# Edits to an antibody Fv against UPF0201 protein AC479_01890

Target, UPF0201 protein AC479_01890 from Candidatus Bathyarchaeota: MDEVTVFIQAEIKSTESEEKVNSAIMNVFGDINTIIDSINESKILKCKLKGRESLFRFKDMLRLDRIRDASRKALLKCIVGNKIVFFLNKQVAFVNHVSFSEEVSESPLGPIRVEIHSDNPKSLINWLAPKKIKSGD

Starting Fv, with heavy and light chains each numbered sequentially: VH: QVQLVQSGAEVKKPGASVKVSCKASGYDFTYDNINWMRQAPGQGLEWMGWIDPLDGKATYADKFQGRVTFTLDTSISTAYMELSRLRSDDTAVYYCARTNDFDYSALAYWGQGTLVTVSS VL: DVVMTQSPLSLPVTLGQPASISCRSSQSLQSYHGSNYLHWYLQKPGQSPQLLIYLVSRRASGVPDRFSGSGSGTDFTLKISRVEAEDVGVYYCMQTYQYPHTFGQGTKLEIK

Structure prediction before any mutation:
């Protein structure tokens, strides 16, 4: 489980602040370098990270929010070959919490798309959201 | 705006090596992987593998493992594909391509192709 | 490896008539969220391939709406509602569900 690559993107709607979308992503993934592409009239905030250490904040949020069991089940379903592809509610992330959403978001603002490449996705999910129930994690 | 410009056609003898370049412009070179494909005359497309410009990690299709090497020069936003121990059935047009901005998997931007002819 | 099988391999069509190309995969290309990692390309004579459709049904920028894609799991279809002269070329499906990425054999569309 040595090489993990994380791709993160979110559309910046014309009615949104770039700063707020960036903050939503940083709340989940920490202080990261992002780029913005403009495609036609759309703006896409993007980030590419390497290593499990890039997921430490996300892992901590699953523990602190006490959603590891639910998150584990959700992530296991999101395995696509050597990848895990899932979506987070952008507005929930902005207020510093995690909620899984669909690719076509219920919110008009759209989701945060997360794609993780791993040689062993199940092992990575076990690390992100272990089954153990422990106080003080 | 995104452009991939490949090096010119090459003629090689069996047993030689060839190195094809792919210069990228119009985007952040480090974000999107560079895929390599080939197409023998009158034949279909064949995926050879890809390279991640962020760390230089390459993945090769098993068929080409041991004969192909992908490299980069990030200072000039250029990817390279080198194929060694050439055989006549390596005669093909070689393409580089970059993934789509929205889905990370579809190949939205292609180079113009580089014809490599291997003949004795 | 995921094997991609196209039919027909040769498709002569009269101008203005519909065309349909089938692509079948040796395993499901569908994720839990319902996305299918199947894409379509057109290679016009003497040109590089160009992306037509990604994720089964999403048209790439600049692609006319006479092109549509459908399917899920292992069976996928590209349709052209009214074939035009500029549609001549070889059509390829491609899966990106898992490595190695693989293409179908191609379908050559020609005007009768």

All structures and outcomes were computational predictions, and none was confirmed by experiment.

## Trial 1: light p.His33Phe

With light p.His33Phe, predicted binding went down relative to the starting design. Light His33 had rested against target Cys78 and Phe87 and hydrogen-bonded to target Glu102, whereas the variant could not be placed reliably. Phenylalanine offers a ring but no polar nitrogen, so the hydrogen bond may have mattered.

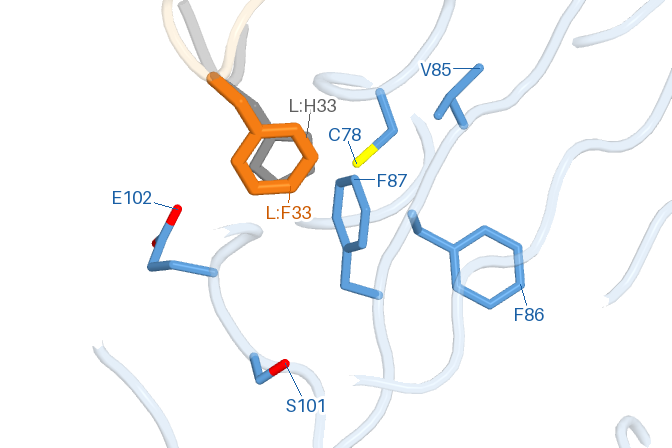
Light p.His33Phe (old side chain gray, new orange) near target Cys78, Phe87 and Glu102 (blue). In every panel, a dashed line is a polar contact in that particular model; only those that persist from model to model count as bonds in the text.

## Trial 2: heavy p.Leu54Asp

The heavy p.Leu54Asp variant looked about level in predicted binding and was not kept. Leucine had lain against target Lys48 and Lys50, while aspartate touched only Lys50 and formed no salt bridge. Heavy Lys57 exchanged target Glu3 for Asp119, and heavy Asp55 lost its packing against target Lys50. These shifts may have cancelled out.

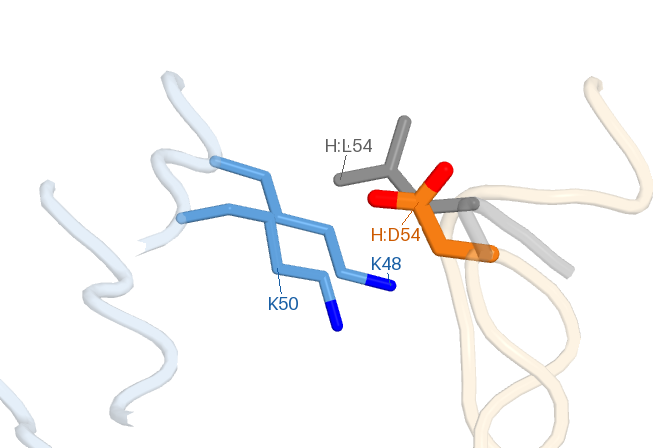
Heavy p.Leu54Asp beside target Lys48 and Lys50.

## Trial 3: heavy p.Phe102Trp and light p.Tyr97Phe

Predicted affinity after heavy p.Phe102Trp with light p.Tyr97Phe was reduced. Heavy Phe102 had contacted target Ile39 and Ile44, with a backbone hydrogen bond to target Gln9, and light Tyr97 had covered target Val80. No dependable binding mode emerged, and the effects of the larger ring and the missing hydroxyl could not be separated.

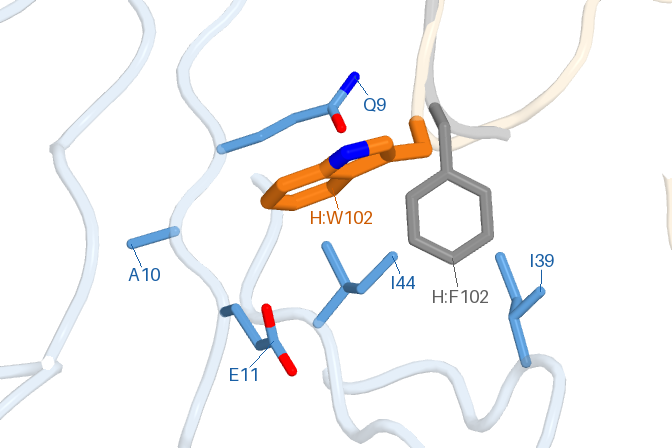
Heavy p.Phe102Trp near target Gln9, Ile39 and Ile44.

## Trial 4: heavy p.Leu54Asp and p.Asp55Tyr

Together, heavy p.Leu54Asp and p.Asp55Tyr disfavored predicted binding. Heavy Leu54 had touched target Lys48 and Lys50, and heavy Asp55 had formed a salt bridge with the latter. The variant's placement was uncertain. Since p.Leu54Asp alone was neutral, the bulky tyrosine, by itself or in combination, was the likely cause.

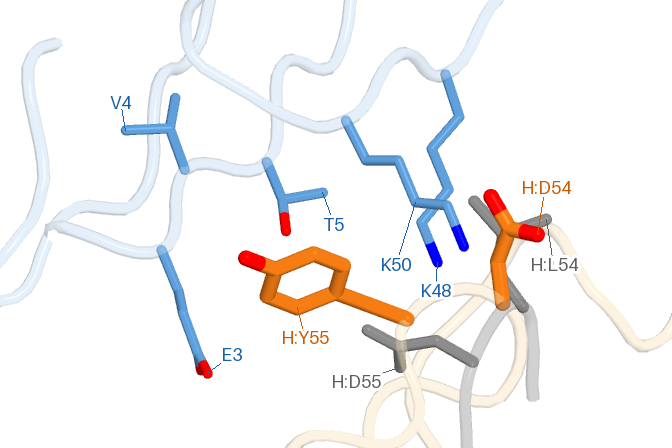
Heavy p.Leu54Asp and p.Asp55Tyr near target Glu3, Thr5, Lys48 and Lys50.

## Trial 5: heavy p.Asp103Ser

When heavy p.Asp103Ser was made, predicted binding stayed about the same, and the edit was set aside. Aspartate had only grazed target Arg113, and serine found no lasting partner. The backbone hydrogen bond from heavy Phe102 to target Gln9 disappeared without evident cost.

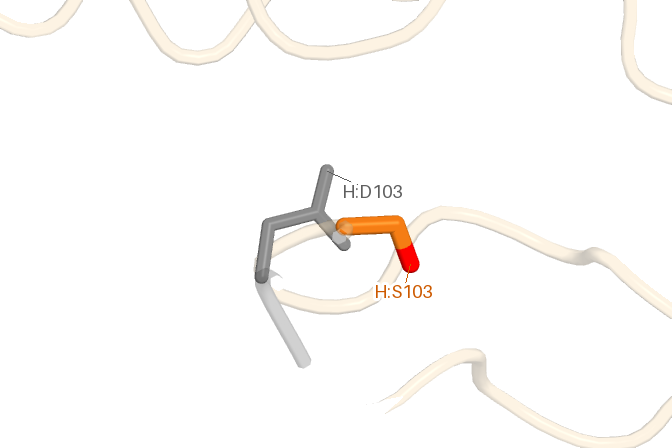
The site of heavy p.Asp103Ser, with no target residue close enough to draw.

## Trial 6: heavy p.Tyr104Leu

The heavy p.Tyr104Leu variant looked like an improvement in predicted binding and became the working design. Tyrosine had contacted target Phe7, Gln9, Arg113 and Glu115, hydrogen-bonding to Gln9. Leucine kept only Phe7 and Glu115, and the backbone bond to target Gln9 passed from heavy Phe102 to heavy Asp101. A smaller hydrophobic side chain may have let the loop settle better against the target's strands.

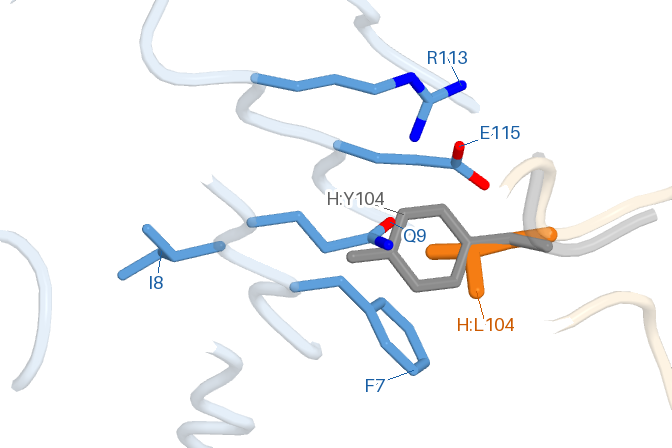
Heavy p.Tyr104Leu among target Phe7, Gln9, Arg113 and Glu115.

## Trial 7: light p.Arg58Lys

Computed affinity after light p.Arg58Lys was essentially unchanged, and arginine was retained. Both residues formed a salt bridge with target Glu103, suggesting that either positive side chain suited this loop.

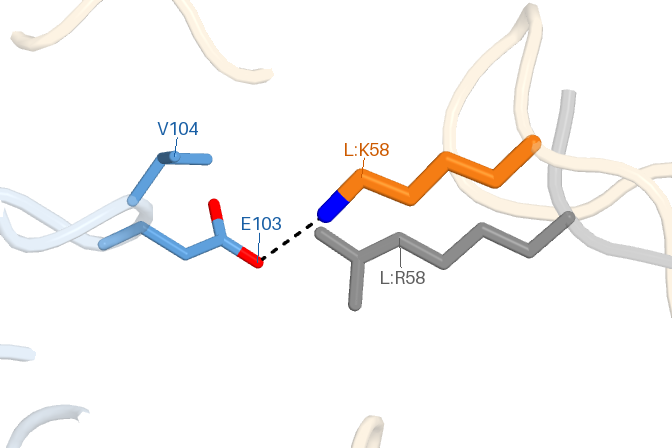
Light p.Arg58Lys beside target Glu103 and Val104.

## Trial 8: heavy p.Asp52Lys

Heavy p.Asp52Lys strongly disfavored predicted binding. Aspartate had formed salt bridges with target Lys48 and Lys50, and the variant had no reliable position on the target. Reversing the charge probably turned attraction to these lysines into repulsion.

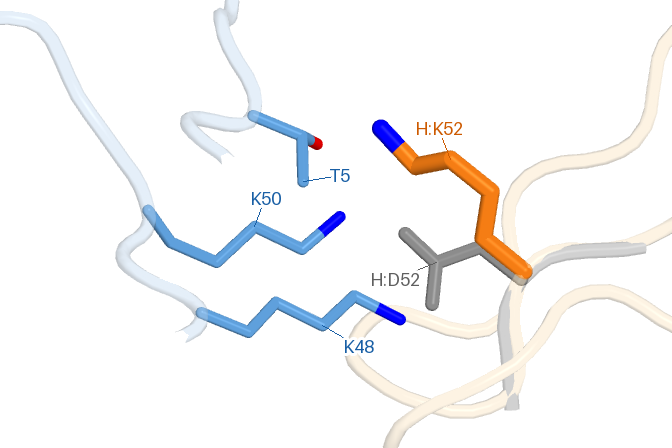
Heavy p.Asp52Lys, overlaid on the earlier design's pose, near target Thr5, Lys48 and Lys50.

## Trial 9: heavy p.Asp55Ile

With heavy p.Asp55Ile, predicted binding went up, and the edit joined the working design. Isoleucine gave up the salt bridge to target Lys50 but still lay against that residue and also reached target Glu3. Heavy Asp52 traded its own bridge to target Lys50 for a hydrogen bond to target Thr5, and heavy Leu54 gained contact with target Leu49. Closer packing apparently outweighed the lost bridges and a lost backbone bond between light Thr96 and target Lys83.

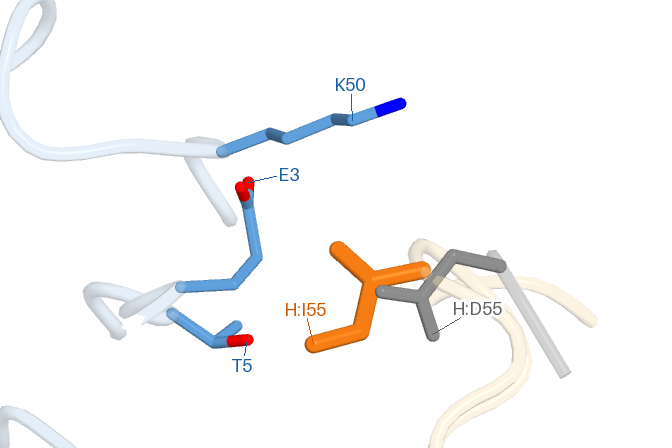
Heavy p.Asp55Ile near target Glu3, Thr5 and Lys50.

## Trial 10: heavy p.Asn33Glu

The heavy p.Asn33Glu variant looked like a large step backward in predicted binding. Asparagine had only brushed target Phe7, Lys48 and His117, and the variant's orientation was unresolved, so contacts explained little. A longer, charged side chain may have been hard to accommodate there.

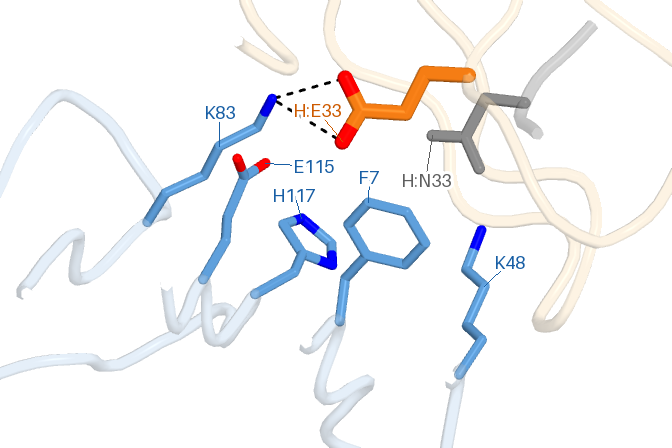
Heavy p.Asn33Glu near target Phe7, Lys48, Glu115 and His117.

## Trial 11: light p.Tyr32Gln

Modelled affinity after light p.Tyr32Gln was about the same, and tyrosine stayed. Both side chains leaned on target Lys77, so this contact did not appear to need a ring. Light Thr96 regained its backbone bond to target Lys83 without clear benefit.

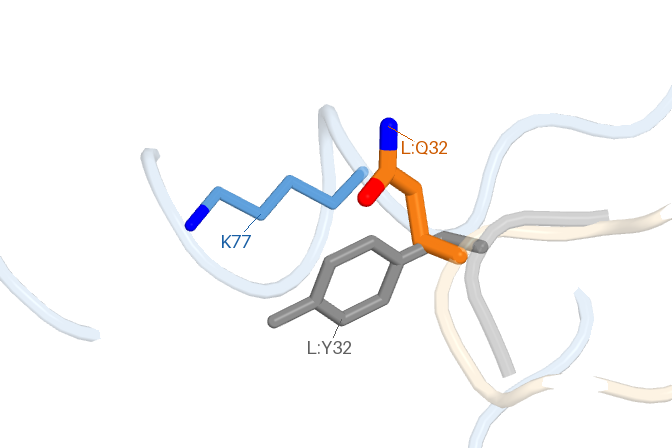
Light p.Tyr32Gln beside target Lys77.

## Trial 12: heavy p.Leu54Tyr

Heavy p.Leu54Tyr disfavored predicted binding. Tyrosine met target Lys48, Leu49 and Lys50, as leucine had, so the contacts did not explain the decline. Given the earlier tolerance of aspartate, excess bulk was a possible cause.

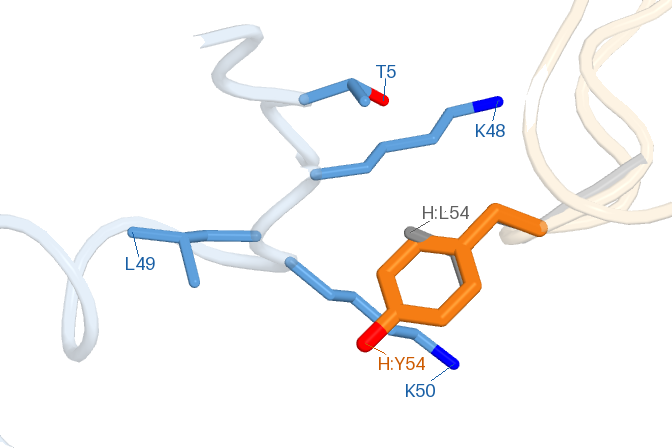
Heavy p.Leu54Tyr near target Lys48, Leu49 and Lys50.

## Trial 13: light p.Val56Gly

When light p.Val56Gly was made, predicted binding rose sharply, and the edit entered the working design. Neither residue held a stable contact with the target. Elsewhere, heavy Ile55 reached target Thr5, heavy Lys57 gained a salt bridge to target Asp2, and light Thr96 recovered its backbone bond to target Lys83. The effect was presumably indirect, with the small, flexible glycine perhaps allowing the Fv to seat differently.

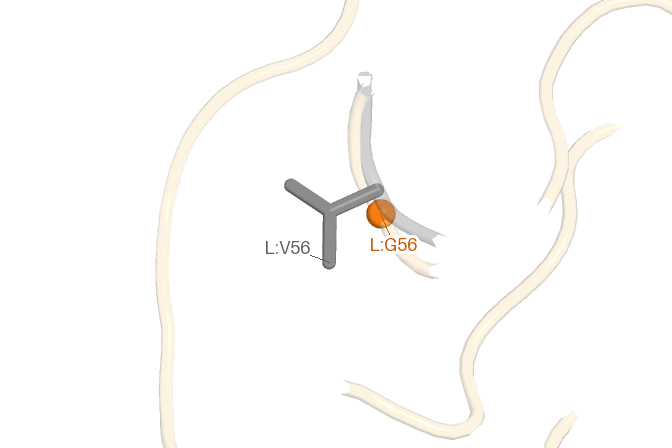
The site of light p.Val56Gly, with no target residue close enough to draw.

## Trial 14: heavy p.Tyr31Asp

The heavy p.Tyr31Asp variant looked like a major setback for predicted binding. Tyrosine had spread over target Phe7, Lys46, Cys47 and Lys48, with a backbone hydrogen bond to Lys48. Aspartate merely skimmed target Phe7, Ile35 and Lys48, and the newly gained contacts with target Thr5 and Asp2 vanished. A negative charge apparently could not replace broad aromatic packing, even beside lysines.

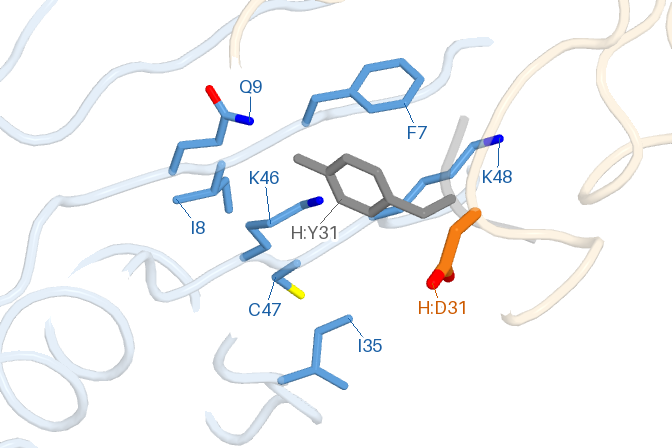
Heavy p.Tyr31Asp near target Phe7, Ile35, Lys46, Cys47 and Lys48.

## Trial 15: light p.Thr96Tyr

Predicted affinity after light p.Thr96Tyr was reduced. The backbone bond to target Lys83 survived, but heavy Arg98 came near the like-charged target Lys46, and heavy Lys57 lost its bridge to target Asp2. The larger side chain may have shifted the fit across the interface.

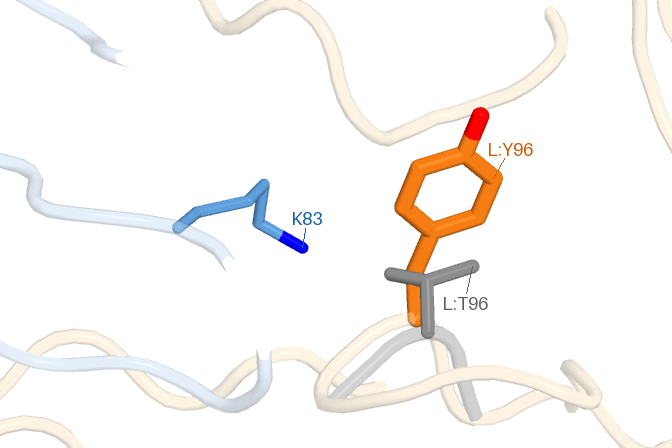
Light p.Thr96Tyr beside target Lys83.

## Trial 16: heavy p.Lys57Glu

Heavy p.Lys57Glu greatly disfavored predicted binding. Lysine had formed salt bridges with target Asp2 and Asp119, whereas glutamate sat against the like-charged target Glu3. Heavy Leu54 lost contact with target Lys50, and heavy Ile55 with target Glu3 and Thr5. Repulsion from this acidic patch probably displaced the loop.

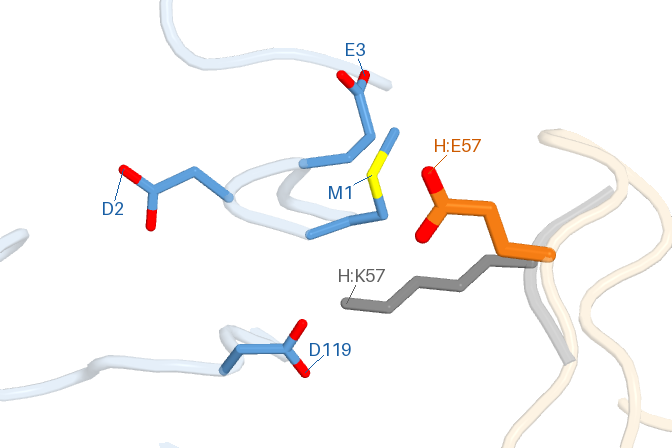
Heavy p.Lys57Glu near target Asp2, Glu3 and Asp119.

## Trial 17: heavy p.Asp32Tyr and light p.Tyr99Asp

With heavy p.Asp32Tyr and light p.Tyr99Asp, predicted binding went up, and both were kept. Heavy Tyr32 hydrogen-bonded to target Lys46, which aspartate had scarcely reached, while light Asp99 gave up most of tyrosine's contact with target Asn82. Target Gln9 gained a hydrogen bond from heavy Tyr31, and its backbone partner reverted from heavy Asp101 to heavy Phe102. The new bonds may have helped, but neither edit was tested alone.

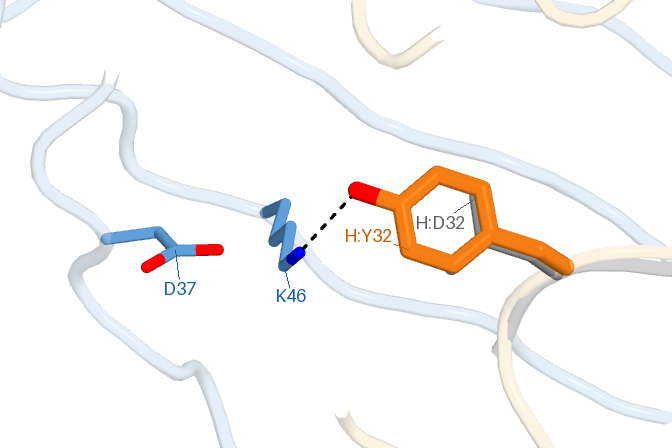
Heavy p.Asp32Tyr near target Asp37 and Lys46.

## The best design and what the predictions favored

The best design combined heavy p.Asp32Tyr, p.Asp55Ile and p.Tyr104Leu with light p.Val56Gly and p.Tyr99Asp. It was predicted to bind far better than the start, with a confidently modelled interface.

Its sequence: VH: QVQLVQSGAEVKKPGASVKVSCKASGYDFTYYNINWMRQAPGQGLEWMGWIDPLIGKATYADKFQGRVTFTLDTSISTAYMELSRLRSDDTAVYYCARTNDFDLSALAYWGQGTLVTVSS VL: DVVMTQSPLSLPVTLGQPASISCRSSQSLQSYHGSNYLHWYLQKPGQSPQLLIYLGSRRASGVPDRFSGSGSGTDFTLKISRVEAEDVGVYYCMQTYQDPHTFGQGTKLEIK

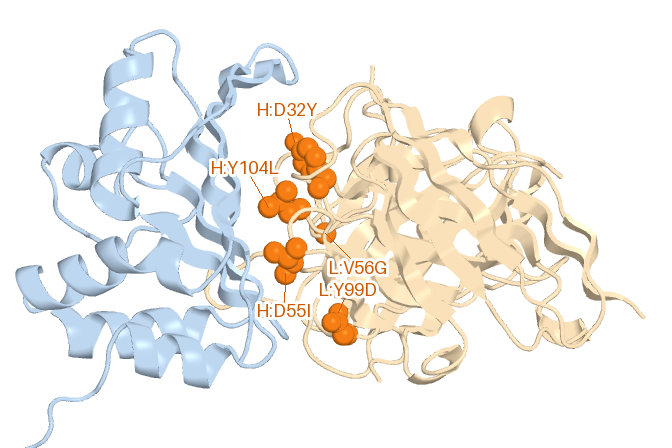
The final complex, with the target pale blue, the Fv pale orange and side chains differing from the start as orange spheres.

Against the target's strands, the predictions favored aromatic heavy Tyr31, acidic heavy Asp52 facing target Lys48, and moderately sized aliphatic residues at heavy 54, 55 and 104, although aspartate was tolerated at 54. Heavy Phe102 covered target Ile39 and Ile44, and positive heavy Lys57 suited target Asp2 and Asp119. In the light chain, they favored His33 beside target Glu102, either arginine or lysine at 58 opposite target Glu103, and glycine at 56, away from direct contact.

The edits most clearly to avoid were charge reversals at heavy 52 and 57 and acidic residues at heavy 31 and 33. Tyrosine at heavy 54 or light 96 and phenylalanine at light 33 were also predicted to weaken binding.